Engineer: The target is an archaeal DUF424 domain-containing protein: MSWFFIKLHTSPNGVVLAVCDAELLGKTIEAEDGLKLEVSEKFYGGEKVDEEELIRLLSEASFSNLLGEKAVKIAIDNGFAHPNSVISFGGVPHLIIMHL

The starting antibody Fv is: VH: EVQLQQSGAELVRPGASVKLSCTASGFTITEAAIHWVKQRPEQGLEWIGRIVPSSGNTRYAPKFQDKATITADTSSNTAYLQLSSLTSEDTAVYYCTRTWGLPPGDLDYWGQGTTLTVSS VL: DIQMTQTTSSLSASLGDRVTISCRASQDILLYLNWYQQKPDGTVKLLIYYALILESGVPSRFSGSGSGTDYSLTISNLEQEDIATYFCQQGYSSRITFGGGTKLEIK

A model of the two together, with the target as the first chain:
């Protein structure tokens, strides 16, 4: 069973759902130019959820920011985004979703 | 408490070089990228470049590639901006600031700025 | 490099007004858009990151909106301390860039 950290960032203009694979939180991703990118608790650090809850949250968000192989795969497999929208930070899959 | 403390004001002559400093407290600069930003009088903010102190890697805006050298000393938790061949166009306030973690590119803490005056 | 444009360089408004400051990117920046306030004494503070999210300690009268290439900062119920210059900045590219700034004056 896969686990994820999620954080809801509420604003007057929508809710941003930040998601990362649970094993990534607090770790450092190194980009090719040597930039160290901590997977910070400020943005990603919230509740720990399973796949079912993640899918429910994705269906309700205004915008989503996903980091990690497992989170990105779930979003793609459940039709929230096209595989061509996936980018990479330091070899880690990353996906931005603008929900309509 | 995160702080970036910058060195004091500088008055220099054209053609000289200057080295400005930015000392971090409340975090270790190897955990971040340190950026330098220029602001001429009554002008906007211009990104000069940044250093990743853990690796020493730098990146510069094209117009500063031959003007600026950014370095870091991890033992003193300090970043530096060296400006060469100074002209009146280098008269500005220089800020240091940091990016820390994801999402990338937000500059969450800023130094107080250092005023550099280049005059004959 | 990604060009950031703030077409309004200065604006005047009255206390209590609602103002909107616009920012346009030369390409899609995927919400990696930040807003900064520079007070007259030179102090710079992050207000909003990821286009929408208020930085800790920032008054709720500030809000961000937009996506793609077009973004806005809205200040509701203007207060005297909101006299400042406001800059947008893209963080999508490793070569970050700023908008030209919008100076806000209160009359």
């Amino acid at each position: 069973m896969s686990w994820f950290f999620i954080k809801l960032h509420t604003s007057p203009n929508g809710v941003v759902l930040a998601v990362c694979d649970a094993e990534l939180l607090g770790k450092t991703i190194e980009a090719e130019d040597g930039l160290k990118l901590e997977v910070s608790e400020k943005f990603y650090g919230g509740e720990k959820v399973d796949e079912e809850e993640l899918i429910r949250l994705l269906s309700e968000a205004s915008f989503s920011n996903l980091l990690g192989e497992k989170a990105v795969k779930i979003a793609i497999d459940n039709g929230f985004a096209h595989p061509n929208s996936v980018i990479s930070f330091g070899g880690v899959p990353h996906l931005i979703i603008m929900h309509l | 408490e995160v702080q970036l403390q910058q060195s004091g004001a500088e008055l220099v002559r054209p053609g000289a070089s200057v080295k400005l400093s930015c000392t971090a407290s409340g975090f270790t600069i190897t955990e971040a990228a340190i950026h330098w930003v220029k602001q001429r009088p009554e002008q906007g903010l211009e990104w000069i470049g940044r250093i990743v102190p853990s690796s020493g890697n730098t990146r510069y805006a094209p117009k500063f590639q031959d003007k600026a050298t950014i370095t870091a000393d991890t033992s003193s938790n300090t970043a530096y901006l060296q400006l060469s061949s100074l002209t009146s166009e280098d008269t500005a306030v220089y800020y240091c600031t940091r990016t820390w973690g994801l999402p990338p590119g937000d500059l969450d803490y800023w130094g107080q700025g250092t005023t550099l005056t280049v005059s004959s | 490099d990604i060009q950031m444009t703030q077409t309004t360089s200065s604006l005047s408004a009255s206390l209590g007004d609602r103002v909107t400051i616009s920012c346009r990117a030369s390409q899609d920046i995927l919400l990696y858009l930040n807003w900064y306030q520079q007070k007259p004494d030179g102090t710079v503070k992050l207000l909003i990151y990821y286009a929408l999210i208020l930085e800790s300690g920032v008054p709720s009268r500030f809000s961000g909106s937009g996506s793609g290439t077009d973004y806005s900062l809205t200040i509701s119920n203007l207060e005297q301390e909101d006299i400042a210059t406001y800059f947008c900045q893209q963080g999508y590219s490793s070569r970050i860039t700023f908008g030209g700034g919008t100076k806000l004056e209160i009359k």

Where do they meet?

Analyst: Heavy-chain loops follow the target's D33–Y44 stretch, while the light chain covers a sheet bearing V16, F63 and I96. Numbering is sequential along each chain. All structures and binding effects here are computed, with none measured.

Engineer: What does light Y50->F do? This CDR-L2 tyrosine touches target V16, F43, N65 and I96, and hydrogen-bonds to N65.

Analyst: It ranks better and becomes the running best. Phenylalanine stays against V16, N65 and I96, without the hydrogen bond or the F43 contact. Burying a hydroxyl on this largely nonpolar patch may cost more than its bond repays.

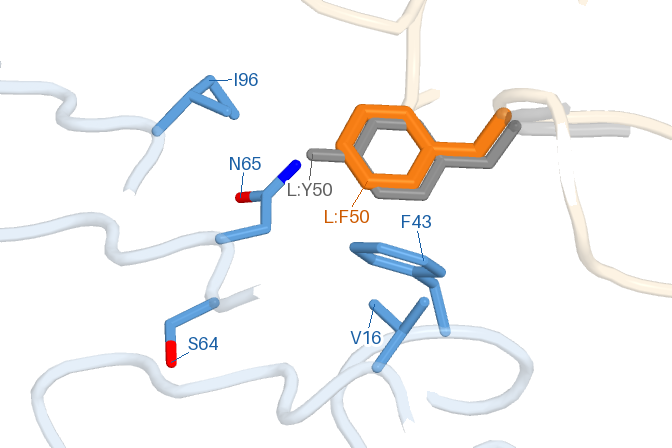
Light Y50->F, with the old side chain gray, the new one orange, and target residues including V16, F43, N65 and I96 blue. Only one of the repeated predictions is pictured each time, with dashes for its possible hydrogen bonds; the description keeps to bonds found in a majority of the models.

Engineer: And light Y49->P? That framework tyrosine lies against target K42 and F43.

Analyst: Predicted binding is sharply reduced. Proline has no lasting hold on the target, and heavy L102 loses its backbone hydrogen bond to target S40. Removing the aromatic ring probably matters, and proline may also distort the backbone.

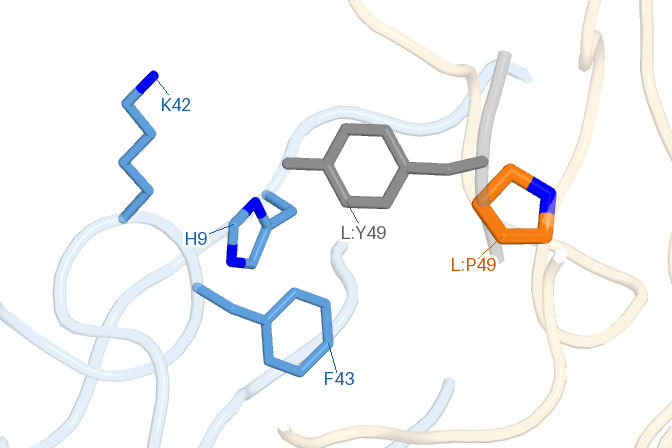
Light Y49->P beside target H9, K42 and F43.

Engineer: Take heavy S54->A/light Y49->N. The CDR-H2 serine touches target K36, and the tyrosine meets K42 and F43.

Analyst: The design ranks far worse. Alanine lets go of K36, and asparagine only grazes F43. Both replacements at light 49 remove the ring, making that the likelier cause, though the serine mutation could contribute.

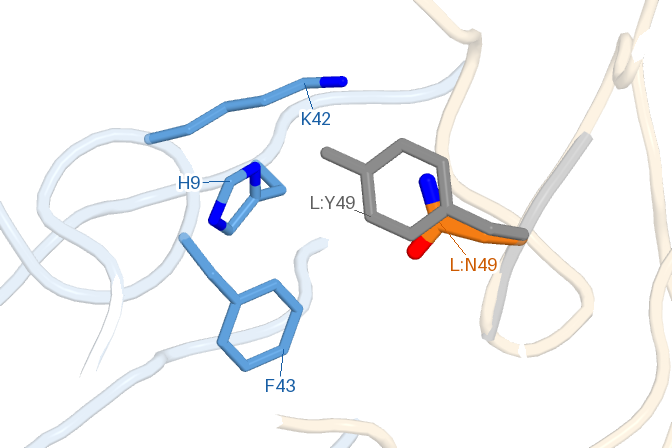
Light Y49->N with target H9, K42 and F43.

Engineer: What about heavy P104->K, where a CDR-H3 proline rests on target F89?

Analyst: It is predicted to strengthen binding and joins the running best. Lysine still meets F89, and heavy W100 picks up target E38. Its long carbon chain may suit the aromatic ring while letting the loop relax.

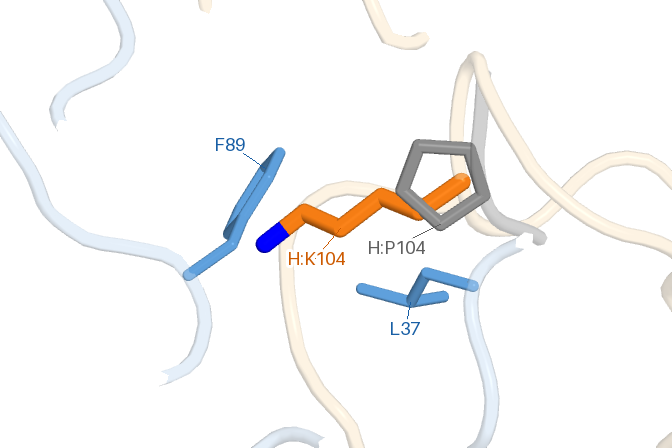
Heavy P104->K near target L37 and F89.

Engineer: How does light F50->S/L52->S fare? F50 covers target V16, N65 and I96; L52 touches N13, V16 and F63.

Analyst: It is predicted to impair binding severely. Light S50 merely brushes N65 and I96, light S52 keeps only F63, and neither reaches V16. Small polar side chains probably leave this patch poorly covered, though their separate effects are unknown.

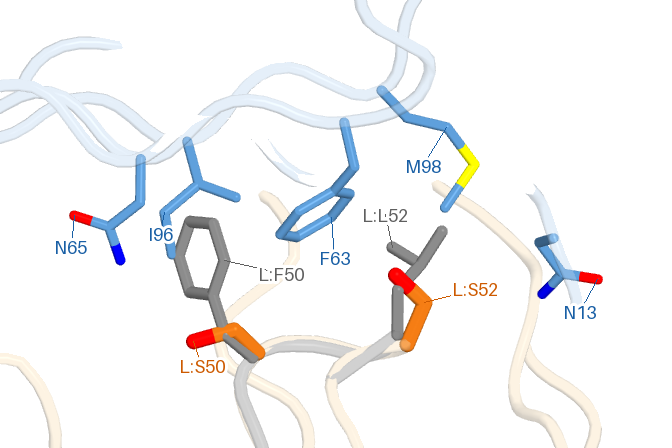
Light F50->S/L52->S, with the old binder overlaid on the new pose, near target N13, F63, N65, I96 and M98.

Engineer: Heavy R59, in CDR-H2, forms a salt bridge with target D33. What happens with R59->N?

Analyst: Predicted binding is essentially unchanged, so the running best stands. Asparagine makes no persistent contact, while heavy S54 gains a hydrogen bond to the target's G34 backbone. The bridge seems dispensable, perhaps because water competes for both charges.

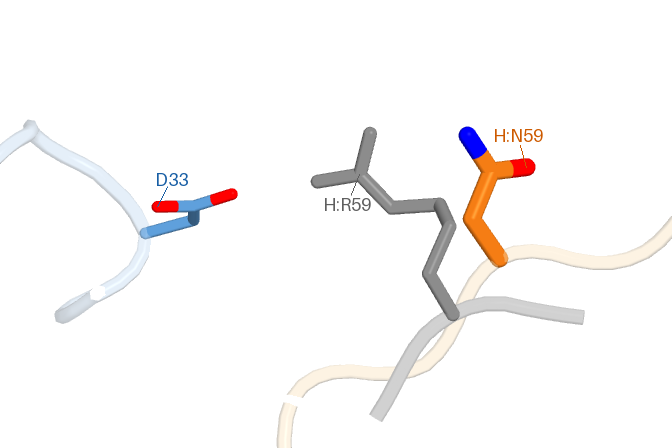
Heavy R59->N and target D33.

Engineer: Consider heavy V52->T/light Y32->A. The CDR-H2 valine touches target L35, and the CDR-L1 tyrosine hydrogen-bonds to H94 and touches I96.

Analyst: It ranks about the same and is not kept. Threonine hydrogen-bonds to the G34 backbone, while alanine falls out of contact. Either both mutations are mild, or a gain offsets a loss.

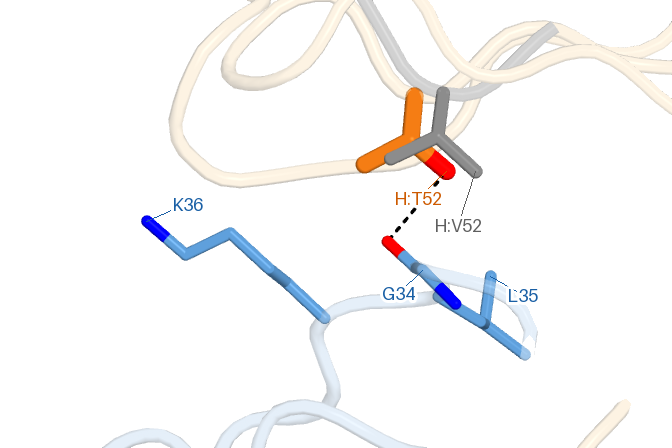
Heavy V52->T beside target G34, L35 and K36.

Engineer: And heavy L102->P? This CDR-H3 leucine contacts target L37, V39, Y44 and F89, and its backbone hydrogen-bonds to E38 and S40.

Analyst: That is predicted to weaken binding greatly. Proline touches V39, F43 and Y44, but loses L37, F89 and the hydrogen bonds. It lacks both leucine's reach and a backbone NH, so it probably neither fills the hydrophobic site nor pairs with the target strand.

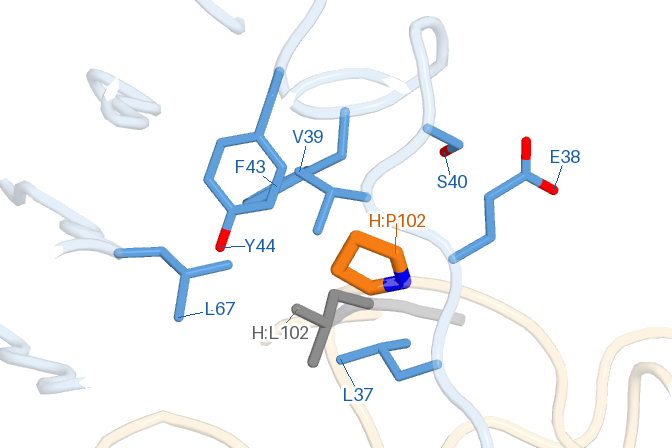
Heavy L102->P among target L37, E38, V39, S40, F43 and Y44.

Engineer: What of heavy R59->K/G101->H? The arginine pairs with target D33, and the CDR-H3 glycine only skims K36, L37 and E38.

Analyst: Predicted binding is improved, and both mutations enter the running best. Histidine lies against E38, S40 and K42 and hydrogen-bonds to S40, although heavy L102 loses its own bond there. Lysine leaves D33, whose backbone now bonds to heavy R50. Histidine filling a polar gap is the plausible explanation, but this pair doesn't isolate it.

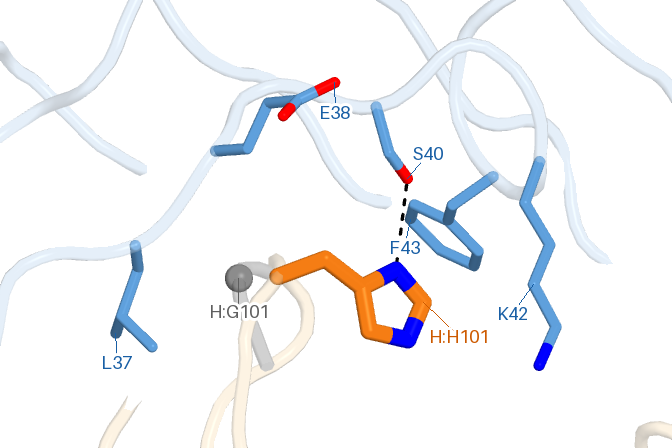
Heavy G101->H with target L37, E38, S40, K42 and F43.

Engineer: How about light L31->F/Y49->F? The CDR-L1 leucine touches target F63, and the tyrosine still meets K42 and F43.

Analyst: This design ranks much worse. Light F31 reaches M98 as well as F63, while light F49 keeps K42 but loses F43. A ring alone may not suffice at 49, or the bulkier residue at 31 may shift the fit.

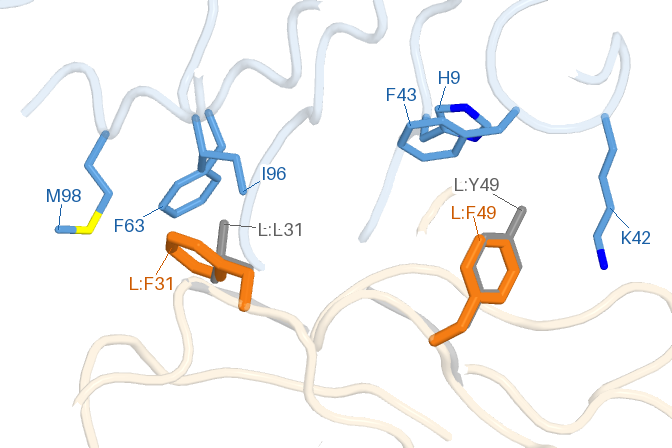
Light L31->F/Y49->F near target K42, F43, F63 and M98.

Engineer: Light L30, in CDR-L1, makes only glancing contact with target I96. What does L30->V do?

Analyst: The ranking hardly moves, and leucine stays. Valine settles against I96 and M98, but added contact at this apparently peripheral position brings no predicted benefit.

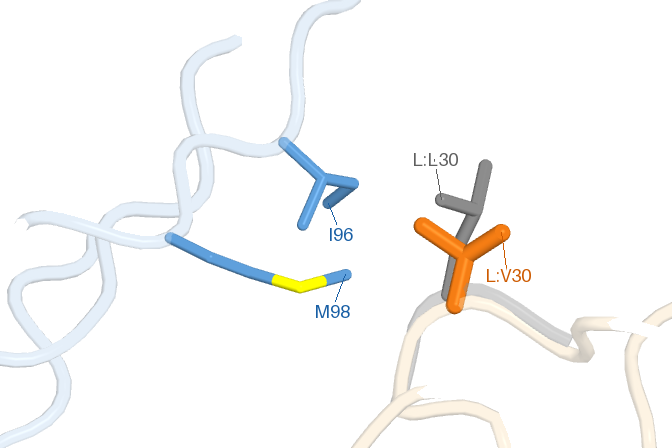
Light L30->V beside target I96 and M98.

Engineer: And heavy K104->E/light Y32->A? The lysine rests on target F89, and the tyrosine hydrogen-bonds to H94.

Analyst: Predicted binding is greatly reduced. Glutamate still touches F89, while alanine loses H94. Since light Y32->A is tolerated in the earlier pair, suspicion falls on a negative charge beside the nonpolar F89, although the differing backgrounds leave that uncertain.

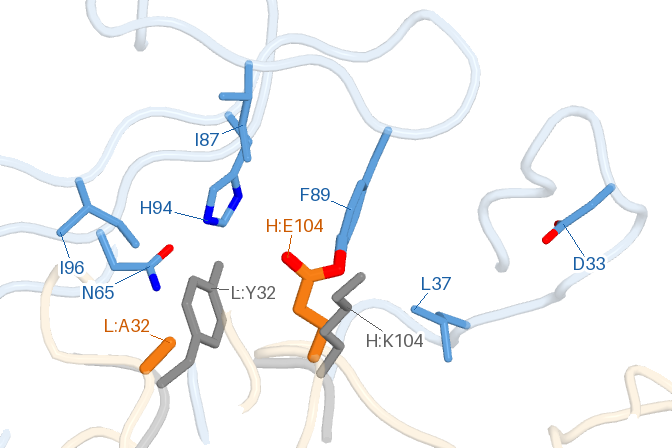
Heavy K104->E/light Y32->A with target residues including L37, F89, H94 and I96.

Engineer: What about heavy H101->W? The histidine contacts target E38, S40 and K42, with a hydrogen bond to S40.

Analyst: It is predicted to weaken binding substantially. Tryptophan touches S40, K42 and F43, but gives up E38 and the hydrogen bond. With glycine also ranking below histidine, albeit in a paired mutation, the site seems to prefer a compact polar ring.

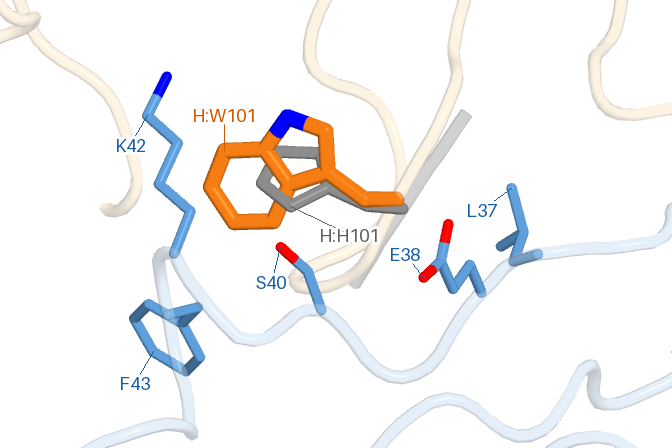
Heavy H101->W near target E38, S40, K42 and F43.

Engineer: Take heavy V52->E/light I53->M. The valine touches target L35 and K36; the CDR-L2 isoleucine touches H9, V16 and F43.

Analyst: The pair ranks far worse. Glutamate hydrogen-bonds to the K36 backbone but leaves L35, methionine loses F43, and heavy H101 no longer bonds to target S40. Both mutations shed hydrophobic contact, so either could be responsible.

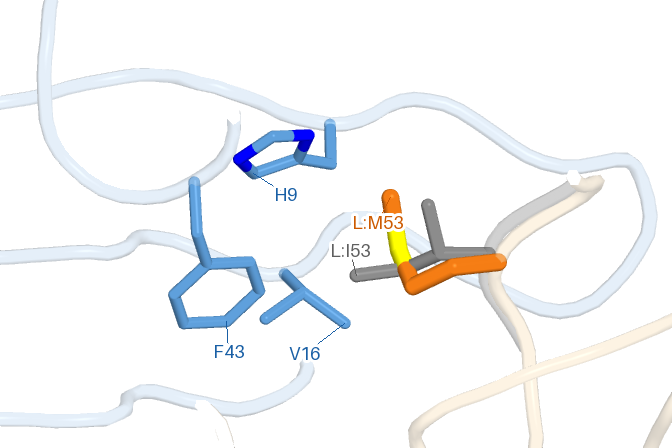
Light I53->M with target H9, V16 and F43.

Engineer: And heavy W100->V? This CDR-H3 tryptophan lies against target E38 and S40, and forms a backbone-to-backbone hydrogen bond with E38.

Analyst: Predicted binding is about unchanged, so tryptophan remains. Valine keeps the backbone bond without the side-chain contacts, suggesting that the main chain matters most here. Heavy H101 also loses its S40 bond and K42 contact, so that bond alone cannot explain histidine's advantage.

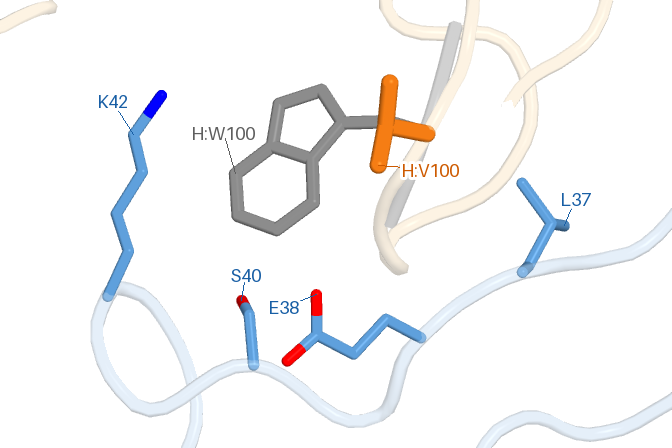
Heavy W100->V beside target L37, E38, S40 and K42.

Engineer: Which design is best overall?

Analyst: The one carrying light Y50->F and heavy R59->K/G101->H/P104->K. It ranks far better than the start, and its interface is predicted with confidence: VH: EVQLQQSGAELVRPGASVKLSCTASGFTITEAAIHWVKQRPEQGLEWIGRIVPSSGNTKYAPKFQDKATITADTSSNTAYLQLSSLTSEDTAVYYCTRTWHLPKGDLDYWGQGTTLTVSS VL: DIQMTQTTSSLSASLGDRVTISCRASQDILLYLNWYQQKPDGTVKLLIYFALILESGVPSRFSGSGSGTDYSLTISNLEQEDIATYFCQQGYSSRITFGGGTKLEIK

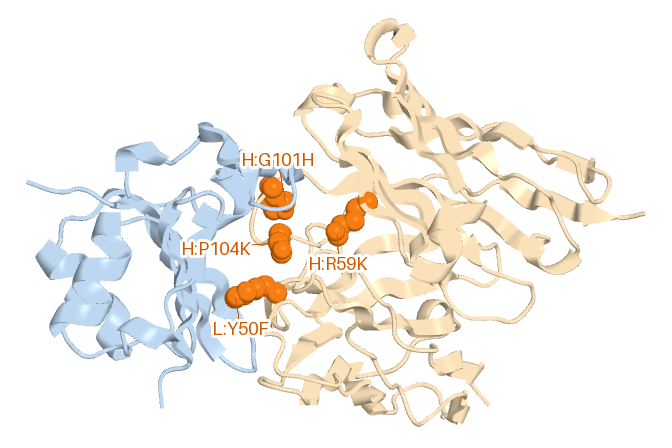
The final complex, with the target pale blue, the binder pale orange, and side chains that differ from the start as orange spheres.

Engineer: So what does this target want from a binder?

Analyst: The predictions favor a CDR-H3 whose backbone pairs with target E38, with leucine at heavy 102 reaching L37, Y44 and F89. They favor histidine at heavy 101 near S40, and lysine at heavy 104 against F89. On the light chain, they favor phenylalanine at 50 and hydrophobic residues at 52 and 53 around target V16, with tyrosine at 49 against K42 and F43. The side chains at heavy 59, heavy 100 and light 30 appear more forgiving.

They disfavor proline at heavy 102 or light 49, tryptophan at heavy 101, and serines together at light 50 and 52. Glutamate at heavy 52 or 104 also looks risky, though that evidence comes only from paired mutations.